# Side-chain swaps in an antibody Fv modeled against a DUF5678 domain

The target was a DUF5678 domain-containing protein from Planctomycetia, possibly a single domain of it: MSEYELNQQAAEQIRRDFKLGDQRFQNGQCVALLDGKVIAVKENMAEALKALRTVDSTPDRGMLVTVTAPAVDVIR

The starting binder was an antibody Fv: VH: QVQLQQSGAELMKPGASVKISCKATGYTFTDYFMEWVKQRPGHGLEWIGEIIIIKGITHYNEKFKGKATFTADKSSNTAYMQLSSLTSEDSAVYYCARVDSKLDLAIGYWGQGTSVTVSS VL: DIKMTQSPSSMYASLGERVTITCKASQDVDKYVNWFQQKPGKSPKTLIYRSSKLMDGVPSRFSGSGSGQDYSLTISSLEYEDMGIYYCLQGLYSPVTFGSGTKLEIK

Predicted starting complex, target first:
């Protein structure tokens, strides 16, 4: 399964359930995903992106997810 | 002022079902999760599960799957927990509690509790 | 499930004493720890969230600290109204789990 597919599946589960595995999320959180795994949970997208790029500076790698209804996905 | 008002004490027979209500005031009901907690002497506190009201999604502690069912009525700002097939092990005080999104998944506010007693 | 090991189970302390209650999580819970107080016949009242942040209206003599697996609640100068049972909980992982409680009594 590709990294994109892993991140997409994780993002869909977070949006659907406000949970990924046993980890709980709340409305308004911004989540950074890498290789289908949560690497940061932040208050806004700018902080989530910064955390993602601190772990891996490669442009366009990883995925950002907003925990809201409706959810907004941003790949940066 | 956030307030969670639970229904009154219940005396039940084994095998029956009971439905506990939790009426929320002082905030936007759909913006928050509602948690349910069991408290019993000698067994401490146990998380039963939660309902994510805006999505209508429920998560249950595995220990309570098949025992507890959560619902909510958005028009009356009321959450419900039904307990089925009651036994003496279900005798406890049950709390509804609001998870606060601004408090990092903390339980910010608790209801007053509902005592359920199952006669043997 | 994450086990929250709370100690002591009970204690006696004098007015004005500094009191510390501890809670150890079986794995890292990233400061998603609450502390709450329950008085006999009353509903719980949350005191501390995210390990160290004070709820509105809670006296400043209460404080919390900790990270990773090790957390504590401190009452800097015990007052008579502080009697009751104190609990910790972790909220990061499902199921949410609680400490066994600490009964605080005044000598």

The site centered on the target loops running from Phe18 to Asn27. Target Arg24 formed salt bridges with heavy Glu35 and Glu50, while light CDR3 lay along target Asp22 to Arg24. Heavy CDR2 met target Phe18, and heavy CDR3 met target Gln26.

Numbering is sequential along each chain; binder residues are marked heavy or light, and unmarked residues belong to the target. All structures were modeled, so every binding effect is a prediction rather than a measurement. Each step modified the incumbent, the best design so far, and only improvements were carried forward.

## 1. Heavy 57 and 101

With heavy Ile57→Ser/heavy Ser101→Met, predicted binding deteriorated sharply. Heavy Ile57 had only grazed Arg16 and Asp17, whereas heavy Ser101 had packed against Gln26 and hydrogen-bonded to it through the backbone. The variant could not be placed reliably, leaving the cause open.

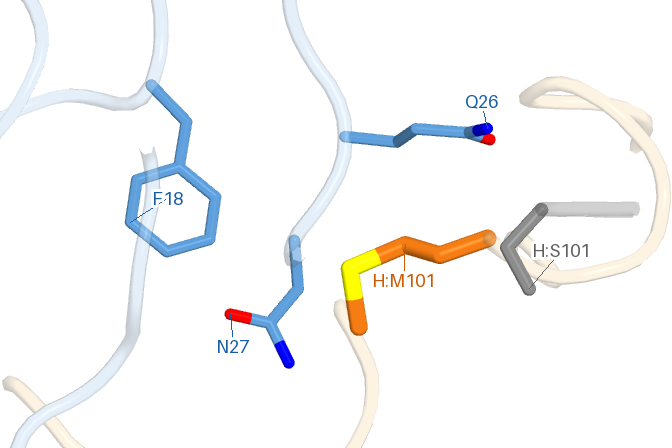
Heavy Ser101→Met with target Phe18, Gln26 and Asn27; the old side chain is gray, the new one orange and the target residues blue. Here and below, any dashes link polar atoms that lie close in one sampled model; the description keeps to bonds found in a majority of the models.

## 2. Heavy 105 and light 32

Checked in silico, heavy Leu105→Tyr/light Tyr32→Ile looked like a downgrade. Heavy Leu105 had packed against Arg24 and Gln26; tyrosine kept Gln26 and hydrogen-bonded to Gln29, but left Arg24. Light 32 lost its faint contact with Gln29. The new bond may not have repaid the lost packing on Arg24.

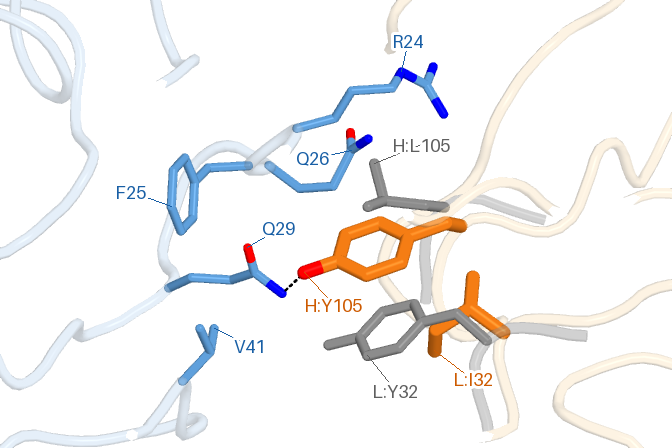
Heavy Leu105→Tyr/light Tyr32→Ile with target Arg24, Phe25, Gln26, Gln29 and Val41.

## 3. Heavy 105 and light 94

For heavy Leu105→Arg/light Ser94→Thr, the computed change in binding was a large decrease. Both original residues had packed against Arg24, and light Ser94 had shared a backbone hydrogen bond with Asp22. No dependable pose emerged, although a positive charge beside Arg24 would plausibly be repelled.

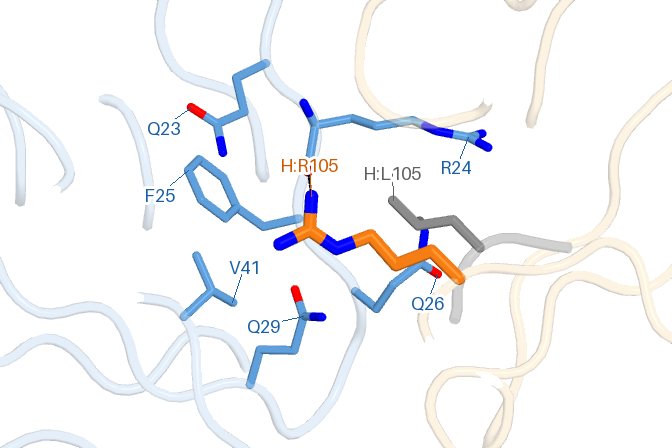
Heavy Leu105→Arg with target Gln23, Arg24, Phe25, Gln26, Gln29 and Val41.

## 4. Heavy 59 and light 93

Heavy His59→Glu/light Tyr93→Met left predicted binding far below the incumbent's. Heavy His59 had hydrogen-bonded to the Asp17 backbone and touched Lys19, and light Tyr93 had rested on Asp22 and Gln23. The new pose was uncertain, but glutamate could not have replaced histidine as a hydrogen-bond donor.

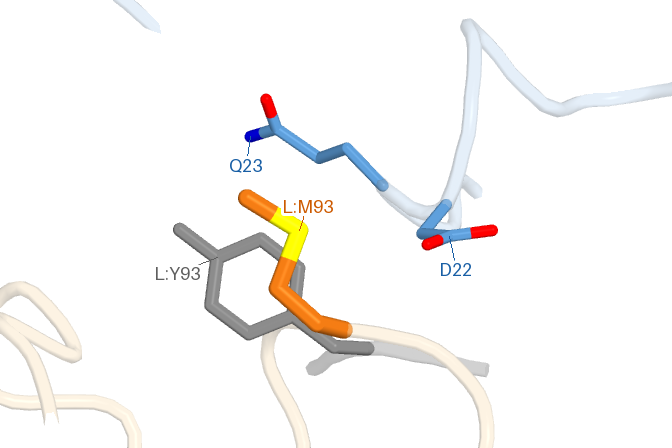
Light Tyr93→Met with target Asp22 and Gln23.

## 5. Heavy 105 and light 93

In the model, heavy Leu105→Arg/light Tyr93→Ile was a major downgrade. The swaps replaced side chains covering Arg24, Gln26, Asp22 and Gln23, and no reliable complex resulted. Arginine at heavy 105 had now fared badly with different partners, consistent with charge repulsion but not proof of it.

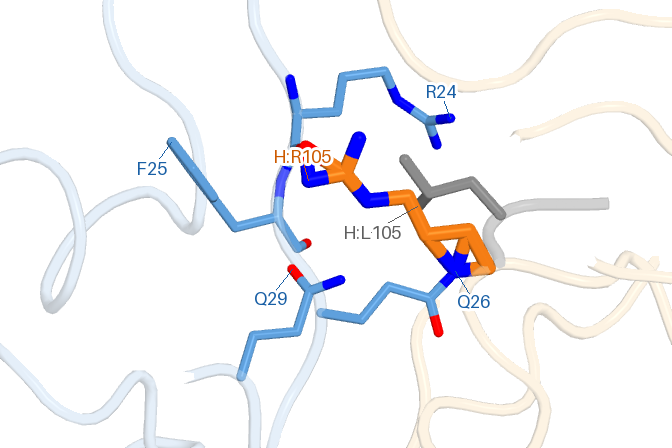
Heavy Leu105→Arg with target Arg24, Phe25, Gln26 and Gln29.

## 6. Heavy 101 and light 93

The predicted effect of heavy Ser101→Gln/light Tyr93→His was a decrease in binding. Heavy Gln101 preserved the contacts with Gln26. Light His93 still packed on Asp22 and Gln23 and added a hydrogen bond to Asp22, while heavy Lys55 gained contact with Arg16. These contacts did not explain the decline.

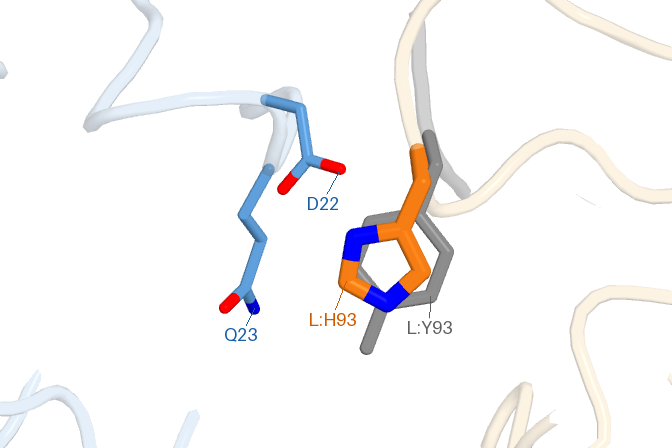
Light Tyr93→His with target Asp22 and Gln23.

## 7. Light 91 and 93

With light Gly91→Gln/light Tyr93→Ser, modeled binding fell steeply, and the pose was unresolved. Light Gly91 had hydrogen-bonded to Arg24 through its backbone, an arrangement that a side chain might crowd or distort. Serine also offered far less surface than tyrosine to Asp22 and Gln23.

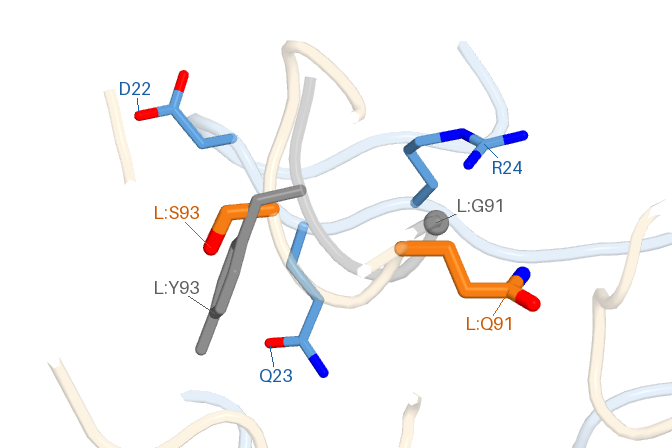
Light Gly91→Gln/light Tyr93→Ser with target Asp22, Gln23 and Arg24.

## 8. Heavy 33 and light 32

Heavy Phe33→Leu/light Tyr32→Trp looked, in silico, like a severe downgrade. Heavy Phe33 had packed against Phe18, Phe25 and Gln26, while light Tyr32 had just reached Gln29. Without a trustworthy pose, altered packing by leucine could not be separated from the added bulk of tryptophan.

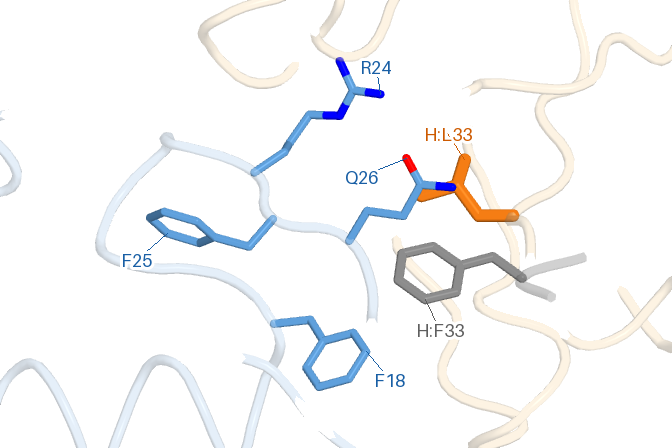
Heavy Phe33→Leu with target Phe18, Arg24, Phe25 and Gln26.

## 9. Light 92 and 93

For light Leu92→Ala/light Tyr93→Pro, the prediction was a large loss of binding. Light Leu92 had packed on Gln23 and shared a backbone hydrogen bond with Arg24. No pose was secure; alanine may have removed useful packing, and proline may have bent the loop away from Asp22 and Gln23.

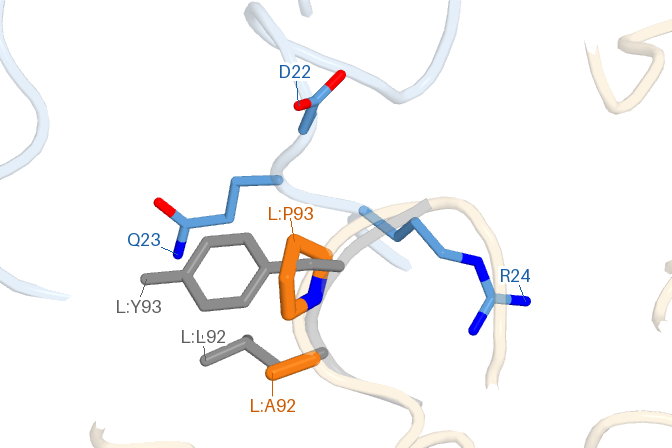
Light Leu92→Ala/light Tyr93→Pro, laid onto the earlier design's pose, with target Asp22, Gln23 and Arg24.

## 10. Light 91 and 93

After light Gly91→Asp/light Tyr93→Phe, predicted binding deteriorated greatly, with no credible pose. Phenylalanine retained the ring that had lain on Asp22 and Gln23, and aspartate might have complemented Arg24. Suspicion fell on replacing the glycine, though the missing tyrosine hydroxyl could also have mattered.

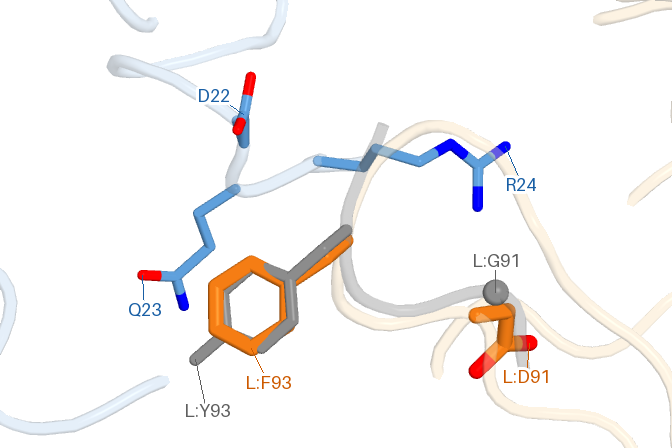
Light Gly91→Asp/light Tyr93→Phe with target Asp22, Gln23 and Arg24.

## 11. Heavy 104 and light 93

When modeled, heavy Asp104→His/light Tyr93→Asp was a downgrade. Heavy Asp104 had made no persistent target contact, while the light swap put an acid where tyrosine had touched Asp22. Repulsion was plausible, but the variant's position was too uncertain to show it.

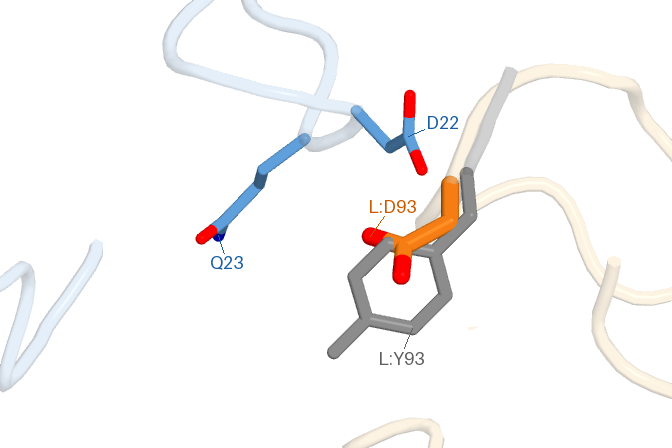
Light Tyr93→Asp with target Asp22 and Gln23.

## 12. Heavy 105 and light 91

The computed change for heavy Leu105→Tyr/light Gly91→Gln was a steep decrease in binding. Both original residues had contacted Arg24, and the variant found no reliable pose. Tyrosine at heavy 105 had cost less in step 2, again casting suspicion on a side chain at light 91.

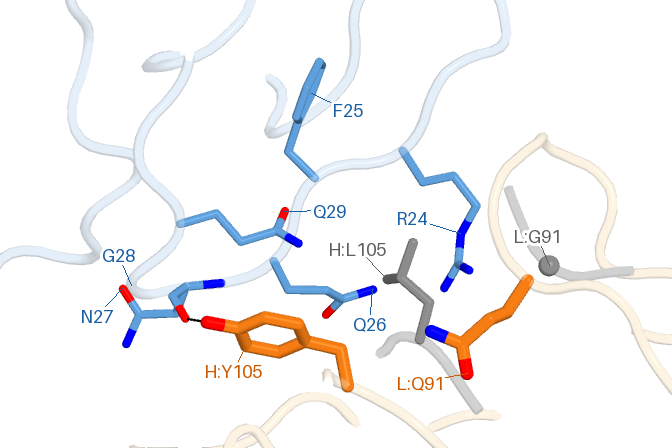
Heavy Leu105→Tyr/light Gly91→Gln with target Arg24, Phe25, Gln26, Asn27, Gly28 and Gln29.

## 13. Heavy 99 and light 94

With heavy Val99→Thr/light Ser94→Asp, predicted binding improved, and this design became the incumbent. Heavy Val99 had only brushed Arg24; threonine, similar in shape but carrying a hydroxyl, hydrogen-bonded to Gln26. Light Asp94 kept serine's contacts with Asp22 and Arg24 and added a salt bridge to Lys19.

Heavy CDR3 also engaged more closely: heavy Leu103 packed on Glu43, and heavy Asp104 and Leu105 made backbone hydrogen bonds to Gln26 and Arg24, respectively. Both swaps apparently supplied polar partners the target could use, so neither could be credited alone.

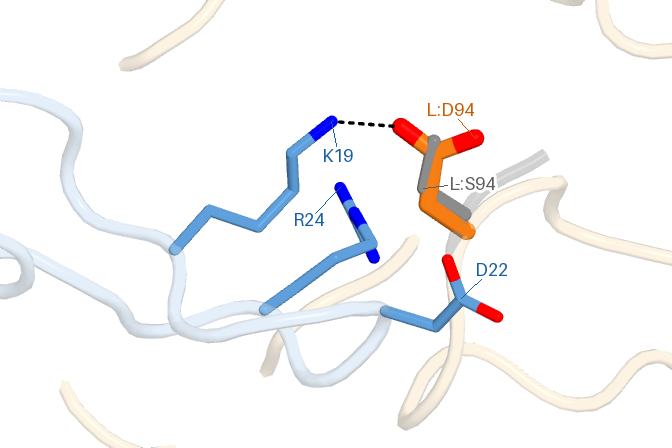
Light Ser94→Asp with target Lys19, Asp22 and Arg24.

## 14. Heavy 50 and 57

Tested computationally, heavy Glu50→Arg/heavy Ile57→Leu was a major downgrade. The salt bridge from heavy 50 to Arg24 gave way to adjacent positive charges, and the heavy CDR3 contacts gained in step 13 disappeared. Heavy Leu57 packed on Asp17 as isoleucine had, making the charge reversal the likelier cause.

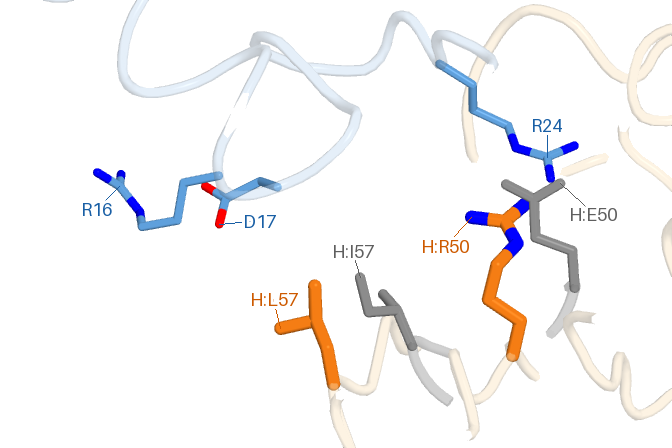
Heavy Glu50→Arg/heavy Ile57→Leu with target Arg16, Asp17 and Arg24.

## 15. Heavy 33 and 103

For heavy Phe33→Gln/heavy Leu103→Asn, the computed change in binding was an increase, and both swaps joined the incumbent. Heavy Gln33 gave up packing on Phe18, kept Gln26 and hydrogen-bonded to the Phe25 backbone, which the leucine of step 8 could not do with its side chain. Heavy Ile54 now packed on Phe18 and Asn27, perhaps compensating for the lost ring. Heavy Asn103 left Gln29 but stayed against Glu43, a charged neighbor that may suit an amide better than leucine. The separate contributions remained unknown.

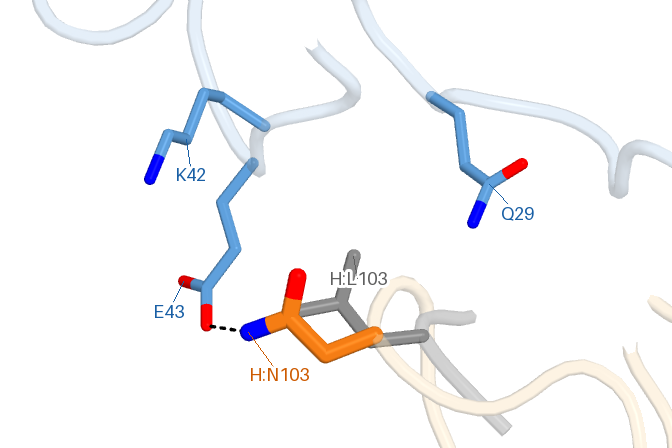
Heavy Leu103→Asn with target Gln29, Lys42 and Glu43.

## 16. Heavy 55 and light 92

With heavy Lys55→Glu/light Leu92→Asn, predicted binding dropped far below the incumbent's. Heavy Lys55 had hydrogen-bonded to the Arg15 backbone and packed on Arg16, Phe18 and Ala69; glutamate, unable to donate that bond, kept only Ala69. Heavy Ile54 lost Phe18, Asn27 and Ala69. Light Asn92 retained the backbone bond to Arg24 but no longer packed on Gln23, so both swaps may have contributed.

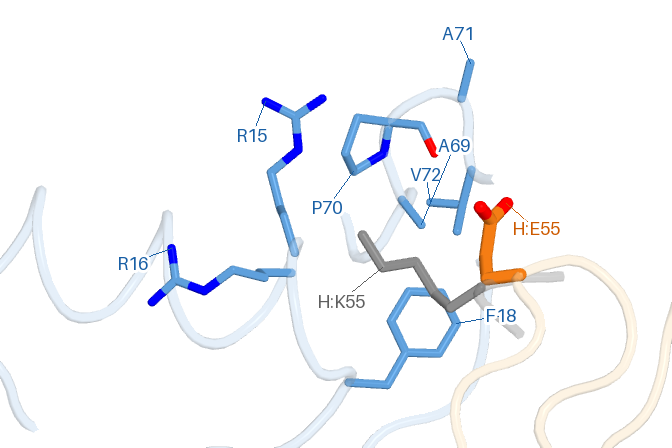
Heavy Lys55→Glu with target Arg15, Arg16, Phe18, Ala69, Pro70, Ala71 and Val72.

## The resulting design

The best design came from step 15 and carried heavy Phe33→Gln/heavy Val99→Thr/heavy Leu103→Asn/light Ser94→Asp. Its predicted binding was far better than at the start, with moderate confidence in the interface.

Its sequence was: VH: QVQLQQSGAELMKPGASVKISCKATGYTFTDYQMEWVKQRPGHGLEWIGEIIIIKGITHYNEKFKGKATFTADKSSNTAYMQLSSLTSEDSAVYYCARTDSKNDLAIGYWGQGTSVTVSS VL: DIKMTQSPSSMYASLGERVTITCKASQDVDKYVNWFQQKPGKSPKTLIYRSSKLMDGVPSRFSGSGSGQDYSLTISSLEYEDMGIYYCLQGLYDPVTFGSGTKLEIK

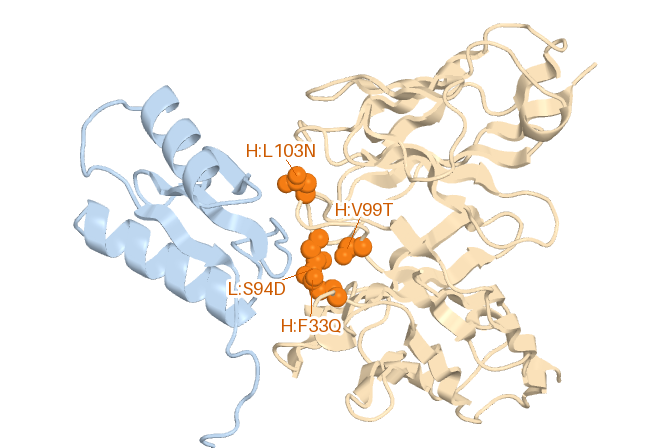
The final complex, with the target pale blue, the binder pale orange and side chains that differ from the start as orange spheres.

## What the target asked of a binder

The predictions favored acids facing the target's basic residues: heavy Glu35 and Glu50 at Arg24, and light Asp94 at Lys19. Around Phe25 and Gln26 they favored neutral hydrogen-bonding side chains, heavy Gln33 and Thr99, with heavy Asn103 beside Glu43. Nonpolar packing came from heavy Ile52 and Ile54 on Phe18 and from heavy Leu105 and light Val96 on Arg24. Heavy Lys55 and His59 supplied hydrogen bonds to the backbone at Arg15 and Asp17.

The models also favored keeping light Gly91, Leu92 and Tyr93 along Asp22 to Arg24. They disfavored positive charge near Arg24, acids at heavy 55 or 59, and larger side chains at heavy 101, heavy 105 or light 91. Because every swap was tested with a partner, these preferences remained inferences from pairs.